# Tuning a helical minibinder against a lantibiotic dehydratase domain

The target is a lantibiotic dehydratase C-terminal domain-containing protein from Bacillales, and the starting design is a three-helix minibinder of 67 residues. The structures and binding effects described here may be plausible, but all are computed and none is measured.

Target sequence: MWRSYHIYTSNRKMFLQILDNLQNEYYNSKFFFVQYVDPIGFHFRLRVQSVEQQNIELKINEYFGNIRILKKVYDPEYTLFMDSLPIYEEYSVELTKFLVSYRDIPPHSYIEDIIKMLLEHFRCNN

Starting design: SRLENLFETLFEIVDRVRAQTSDPEERMELFKEQARAAYPDGEDKELVERLLKIKELAFRADERRRQ

Here is the predicted structure of the unmutated complex.
């Protein structure tokens, strides 16, 4: 079961540092994130799958302190993913681990874009 | 940086593989073969294997969604 935490900050480096701590403390748990903007503002949607969900939630609140966090049910676009949802989730977990590992290499924000560009070159004849 | 040089090499491999075939499955296999040959050991090998896993997962997810 996946849970989603909407964490309203634009500090990507701090977010990834905290995510590194969570991944190390809960190494059997799965984490991934996406970025989004809604009427409240820019936020990271941290998705967590774990048997220790309640402990991880407490740690998320502890680590982010006064930053606004909304707890949400994980609601992926099932109509877009269908049978591919588990593979997309596995991809997202592995991409997240990679981005955490290389969070200190500037310009970090372009690493994800570079990876996506590399992936795009094989899907179509472009 | 070392990471930038690694990505530059990987994009060069992409260009060579695209020139060799238009088949997406063959492109993926050729890319894996050539990336592993370029980085056969050490820390760079680990990084390449992680990137290859990510790339293959994205490829498979896209294939299934298009079905």
């Amino acid at each position: 079961m996946w849970r989603s935490y909407h964490i309203y900050t634009s500090n990507r480096k701090m977010f990834l540092q905290i995510l590194d701590n969570l991944q190390n403390e809960y190494y059997n748990s799965k984490f991934f994130f996406v970025q989004y903007v809604d009427p409240i503002g820019f936020h990271f949607r941290l998705r967590v799958q774990s048997v220790e969900q309640q402990n991880i939630e407490l740690k998320i609140n502890e680590y982010f302190g006064n930053i606004r966090i909304l707890k949400k049910v994980y609601d992926p676009e099932y109509t877009l993913f269908m049978d591919s949802l588990p593979i997309y989730e596995e991809y997202s977990v592995e991409l997240t681990k990679f981005l955490v590992s290389y969070r200190d290499i500037p310009p970090h924000s372009y690493i994800e874009d570079i990876i996506k560009m590399l992936l795009e070159h094989f899907r179509c004849n472009n | 940086s070392r990471l930038e040089n690694l990505f530059e090499t990987l994009f060069e491999i992409v260009d060579r593989v695209r020139a060799q075939t238009s088949d997406p499955e063959e492109r993926m296999e050729l890319f894996k073969e050539q990336a592993r040959a370029a980085y056969p050991d050490g820390e760079d090998k680990e990084l390449v294997e992680r990137l290859l896993k990510i790339k293959e997962l994205a490829f498979r997810a896209d294939e299934r969604r298009r079905q």

The binder's third helix supplies most of the interface. Its L47, L51, I54, L57, A58 and A61 follow a largely hydrophobic strip that includes target I87, Y91, L95, F98, Y102, I115 and L119. Alongside, binder R50 hydrogen-bonds to the target, while K53 and D62 form salt bridges with target E94 and R123. The first and second helices bring F7, F11, V14 and F31 against the target stretch from I114 to F122.

## Variant 1: R50→A

Predicted affinity falls. In the third helix, R50 lies against target F98 and hydrogen-bonds to S101 and the K97 backbone. Alanine can make neither bond, which may explain the loss, although the variant has no reliable pose to inspect.

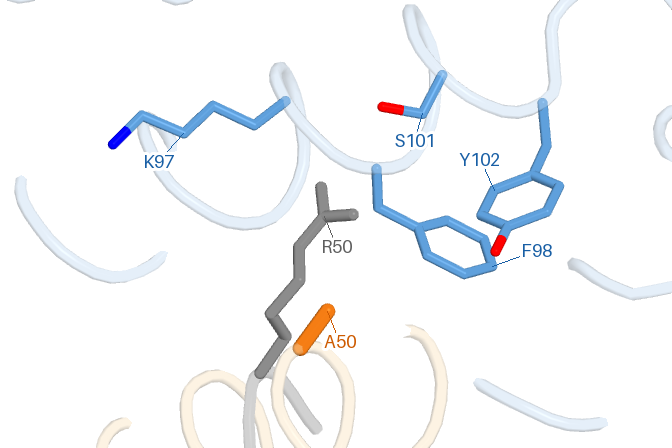
R50→A near target K97, F98, S101 and Y102, with the old side chain gray, the new one orange and the target's residues blue. Dashes in these pictures mark polar contacts in a single prediction; some don't hold up in repeat predictions, and the text doesn't count them.

## Variant 2: V14→G + R50→A

The pair comes out behind the starting design in the prediction. Glycine removes the first-helix side chain that touches target H121 and F122, and the arginine is missing again. The binder cannot be placed with confidence. Since R50→A is unfavorable alone, this says little about V14→G.

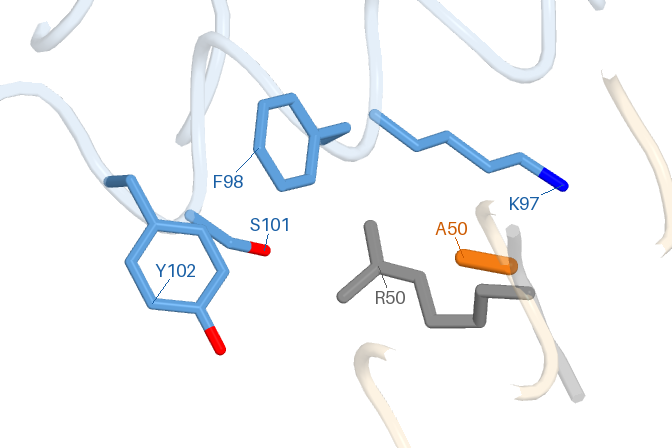
R50→A beside target K97, F98, S101 and Y102.

## Variant 3: L57→E

This mutation is computed to be unfavorable. L57, in the third helix, rests against target Y91 and the flanking E90 and E94. The new pose is uncertain, but glutamate would offer the ring less hydrophobic surface and put a negative charge between two others.

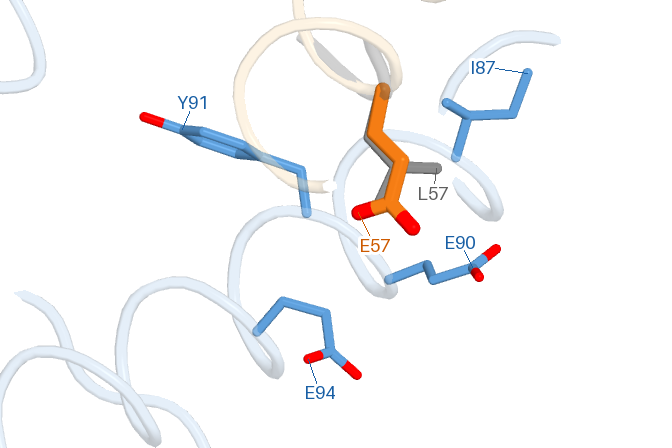
L57→E laid onto the earlier design's pose, with target I87, E90, Y91 and E94.

## Variant 4: L57→A

Predicted binding is reduced, again without a dependable pose. Alanine carries no charge, so repulsion cannot be the whole story at this position. Both replacements probably give up leucine's nonpolar cover over target Y91.

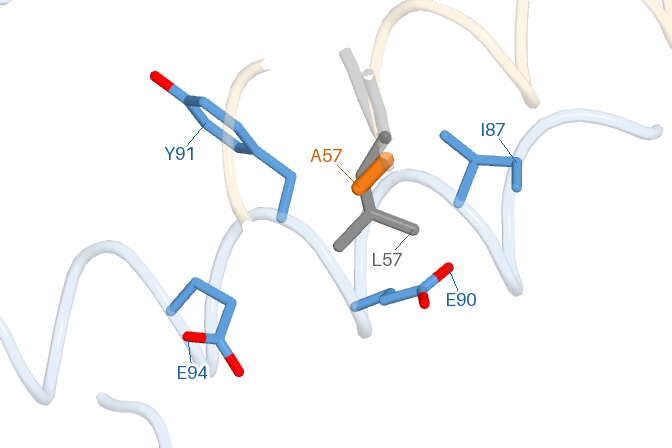
L57→A among target I87, E90, Y91 and E94.

## Variant 5: R18→P + L51→M

Predicted affinity probably falls. Binder R18 hydrogen-bonds to target H121, and L51 touches target F98 and I115. Proline would forfeit that bond and could distort the first helix, while methionine brings a more flexible chain to the third. No clear pose emerges, and the two effects cannot be separated.

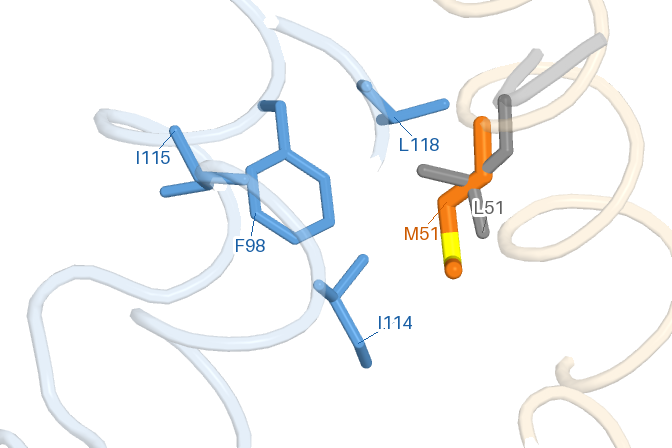
L51→M with target F98, I114, I115 and L118.

## Variant 6: F7→L + V14→G

Predicted binding is greatly improved, and this becomes the running best. Both mutations shrink first-helix side chains. L7 keeps the phenylalanine's contact with target I114, while G14 gives up the valine's hold on target H121 and F122. Elsewhere, binder R64 gains target D83, but F11 loses target I114 and A58 loses target L119.

These contacts do not explain so large a gain. Less bulk may let the helix settle differently, but neither mutation can be credited individually.

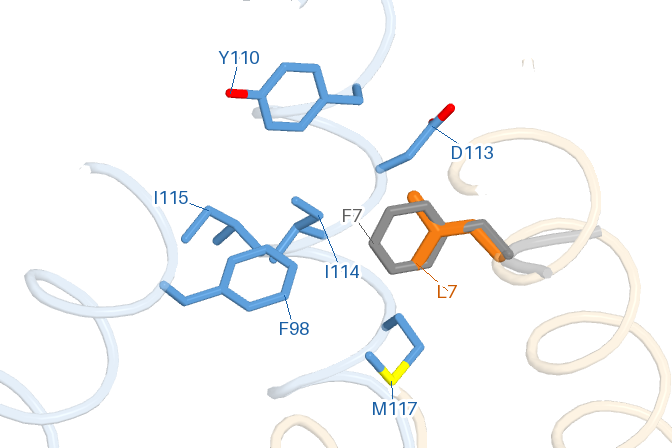
F7→L with target F98, Y110, D113, I114, I115 and M117.

## Variant 7: I54→L + L57→K

Predicted affinity falls sharply, and the pose becomes uncertain. Binder I54 sits at the center of the interface, among target Y91, E94, L95, F98 and L118, where even an isomer might fit poorly. Lysine at 57 could in principle pair with the target's glutamates, but it replaces a branched hydrophobe next to Y91. Either mutation could be responsible.

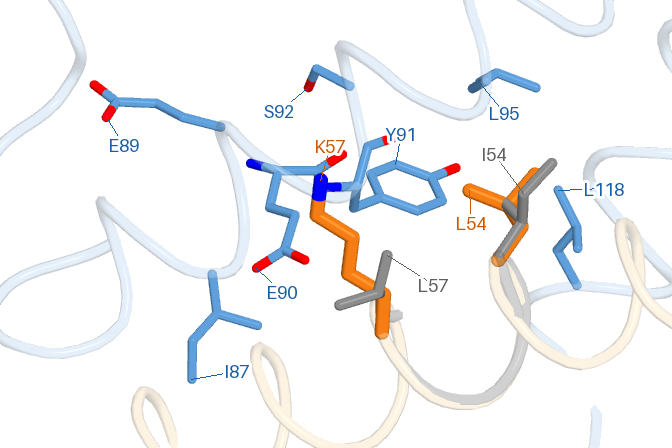
I54→L + L57→K laid onto the earlier design's pose, with target I87, E89, E90, Y91, S92, L95 and L118.

## Variant 8: R50→I

The variant comes out far behind the running best in the prediction. Isoleucine could offer target F98 a hydrophobic neighbor, but cannot reproduce arginine's hydrogen bond to target S101. There is no trustworthy pose, though the result suggests that nonpolar bulk is not enough here.

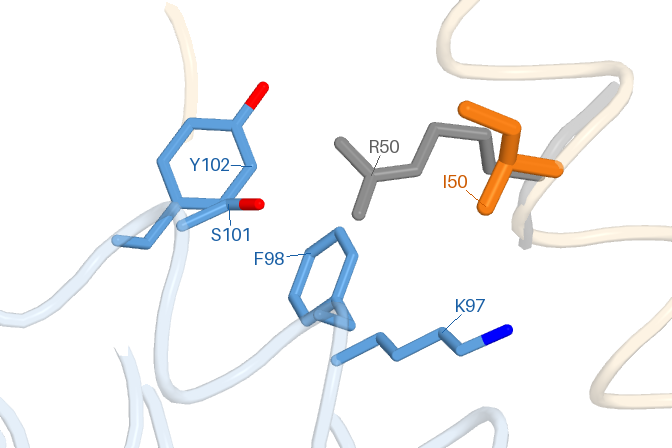
R50→I laid onto the earlier design's pose, with target K97, F98, S101 and Y102.

## Variant 9: L51→I + F59→W

Together these third-helix mutations are computed to be unfavorable. I51 keeps the leucine's contact with target F98 but loses M117. W59 reaches target H121, whereas F59 only grazes F122. Binder R50 also slips off target F98. Poorer packing around that ring is a plausible cause, though neither mutation is tested alone.

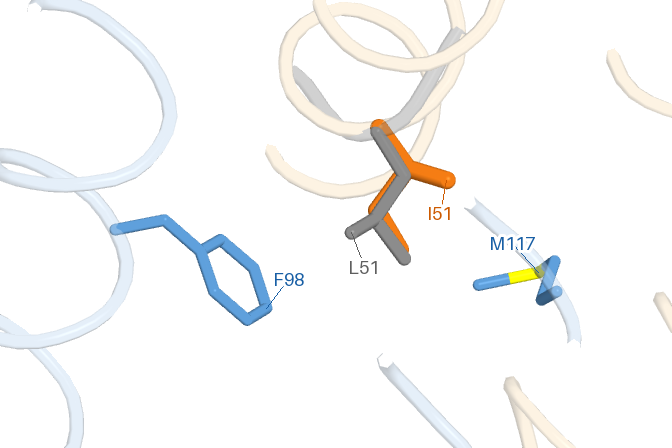
L51→I beside target F98 and M117.

## Variant 10: R50→K

Predicted binding is greatly reduced, and the binder has no well-defined placement. Lysine keeps the charge but lacks arginine's flat guanidinium group, with its longer reach and multiple hydrogen-bond donors. Taken with alanine and isoleucine, this suggests that the site by target F98 and S101 needs arginine's particular geometry.

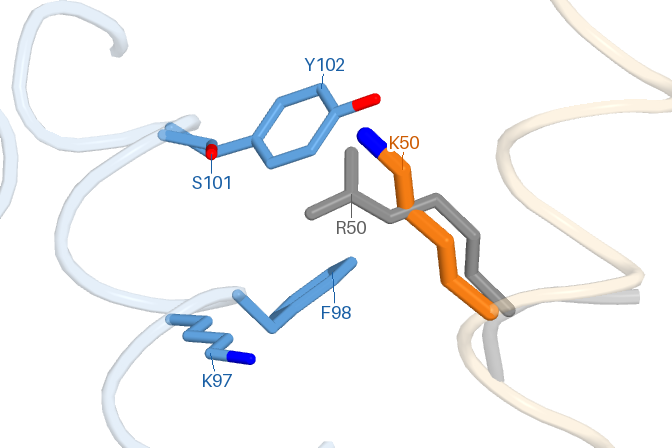
R50→K near target K97, F98, S101 and Y102.

## Variant 11: L10→V

Predicted affinity falls. This first-helix position touches target M117 with either side chain. Binder L7 gains target Y110, A58 gains target F122, and K55 trades F122 for a hydrogen bond to target H121. The contacts give no clear explanation, although valine is shorter and generally less suited to a helix.

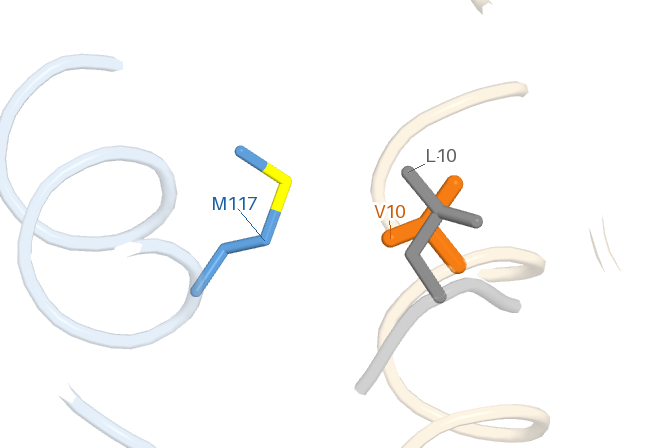
L10→V next to target M117.

## Variant 12: L47→M

Predicted binding is improved, and M47 joins the running best. Near the start of the third helix, leucine touches target F98 and Y102, whereas methionine here holds only Y102. No added contact explains the gain. Methionine's flexible, sulfur-containing chain may simply fit the aromatic ring better.

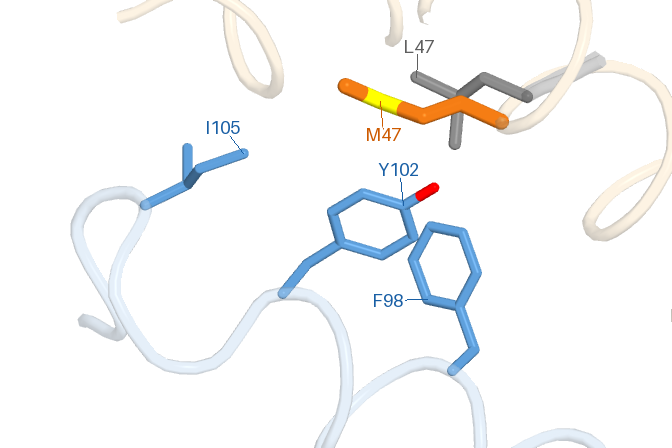
L47→M with target F98, Y102 and I105.

## Variant 13: K55→V

Predicted affinity rises, and this mutation is also carried forward. In the third helix, K55 lies against target L119 and hydrogen-bonds to the L118 backbone. Valine instead meets target I115 and F122, and a compact hydrophobe plausibly suits this greasy patch better than a charge. The first helix gains as well: F11 touches target H121, D15 hydrogen-bonds to it, and R18 bonds to the target E120 backbone.

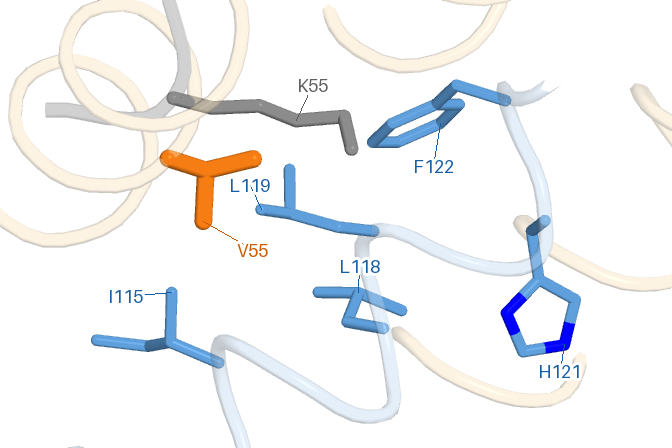
K55→V among target I115, L118, L119, H121 and F122.

## Variant 14: L57→I

The isomer comes out behind in the prediction. It still touches target E90, Y91 and E94, but contacts shift along the helix. Binder R50, A61 and R64 lose target F98, I87 and S84 respectively, despite gains at M47, A58 and F59. Branching nearer the backbone may reseat the helix, so leucine's shape seems to matter along with its hydrophobicity.

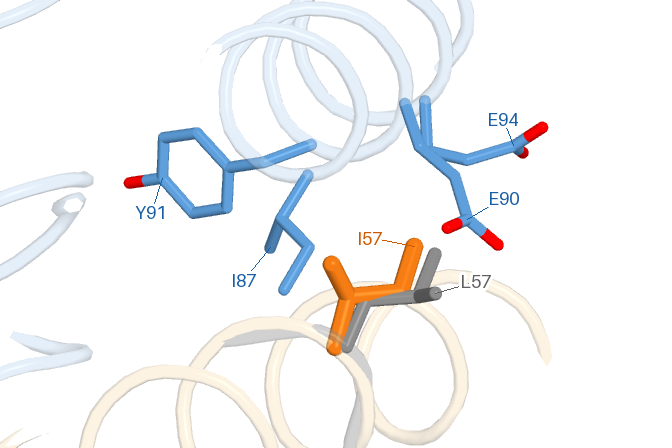
L57→I with target I87, E90, Y91 and E94.

## Variant 15: F59→H

Predicted binding is reduced. F59 now rests against target F122, and the smaller, more polar histidine meets target L119 instead. Binder R27 gains a bond to the target H121 backbone, but F11 loses target I114 and R18 loses its bonds to the target E120 and R123 backbones. The cost may lie in the lost aromatic pairing or in these indirect changes.

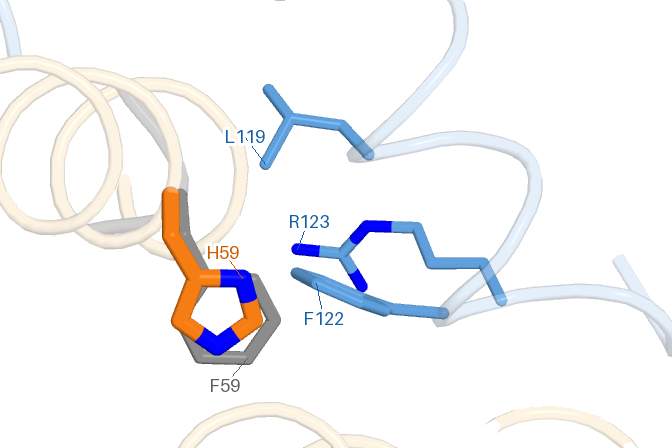
F59→H beside target L119, F122 and R123.

## Variant 16: A61→L

Predicted binding is essentially unchanged, and the running best keeps alanine. Late in the third helix, A61 touches target I87, and leucine extends this to F81 and Y88. Binder L3 and L7 gain contacts too, but R18 loses bonds to target N125 and the H121 backbone, and R64 leaves target D83. Gains and losses may cancel.

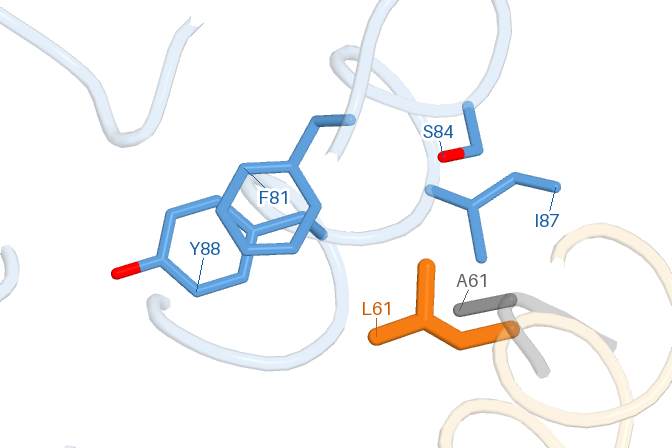
A61→L with target F81, S84, I87 and Y88.

## Variant 17: F59→H + A61→L

The pair comes out about level with the running best in the prediction and is not kept. H59 only brushes target L119 and F122, while L61 reaches beyond target I87 to Y88 and Y91. Binder L7 and L51 gain target I111, and R64 loses D83 on the target. Because F59→H is unfavorable alone, the leucine appears to offset its cost.

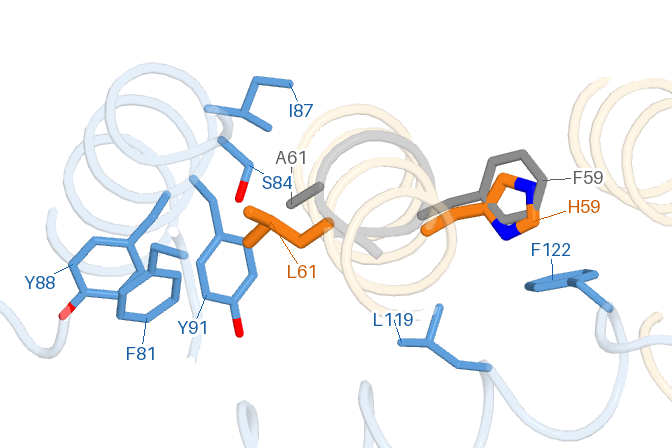
F59→H + A61→L with target F81, S84, I87, Y88, Y91, L119 and F122.

## Variant 18: F31→L

Predicted affinity hardly moves, so F31 stays. In the second helix, phenylalanine spans target L118 and F122, while leucine retains only F122. Binder F59 gains target L119, L3 gains target F98, and R18 exchanges several hydrogen bonds for one to target H121. A smaller hydrophobe seems adequate here.

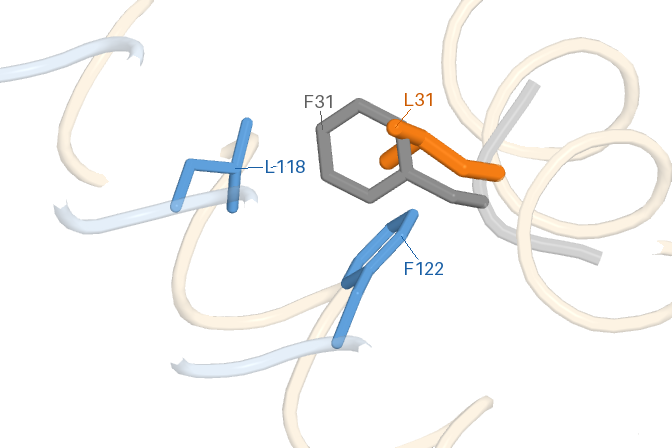
F31→L beside target L118 and F122.

## The final design

The overall best is variant 13, carrying F7→L + V14→G + L47→M + K55→V. Its modelled interface is confident, and it comes out far ahead of the starting design in the prediction.

Final sequence: SRLENLLETLFEIGDRVRAQTSDPEERMELFKEQARAAYPDGEDKEMVERLLKIVELAFRADERRRQ

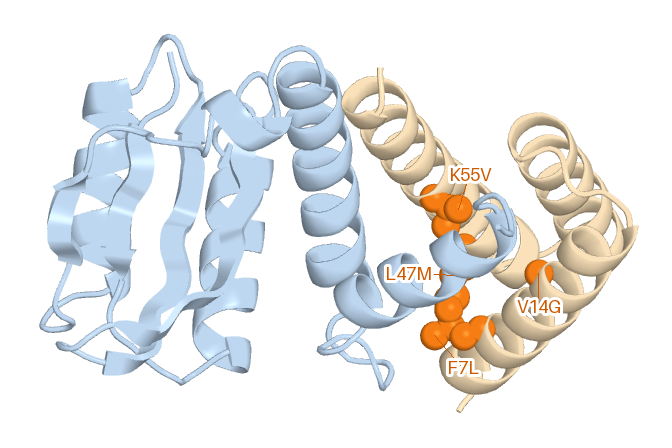
The whole final complex, with the target pale blue, the binder pale orange and the side chains that differ from the start as orange spheres.

## What this target wants from a binder

The predictions favor a helix laid along the target's hydrophobic strip, with binder I54 and L57 against target Y91, L51 against F98, and methionine at 47 beside Y102. They favor arginine specifically at 50, lying against target F98 and hydrogen-bonding to S101. The flanking salt bridges, from binder K53 to target E94 and D62 to target R123, are present in the final model but are not tested by mutation.

Toward target I115 and F122, the predictions favor valine over lysine at 55, with phenylalanine at 59. In the first helix they favor L7 and G14 as a pair, and leucine over valine at 10. Leucine is tolerated at 31 and 61, without predicted benefit.

The changes to avoid, on these predictions, are replacing R50 or L57, introducing histidine at 59 on its own, and probably putting proline in the first helix. Even lysine for R50 or isoleucine for L57 lowers predicted affinity, so the exact shape of a side chain appears to count for more than the number of target residues it touches.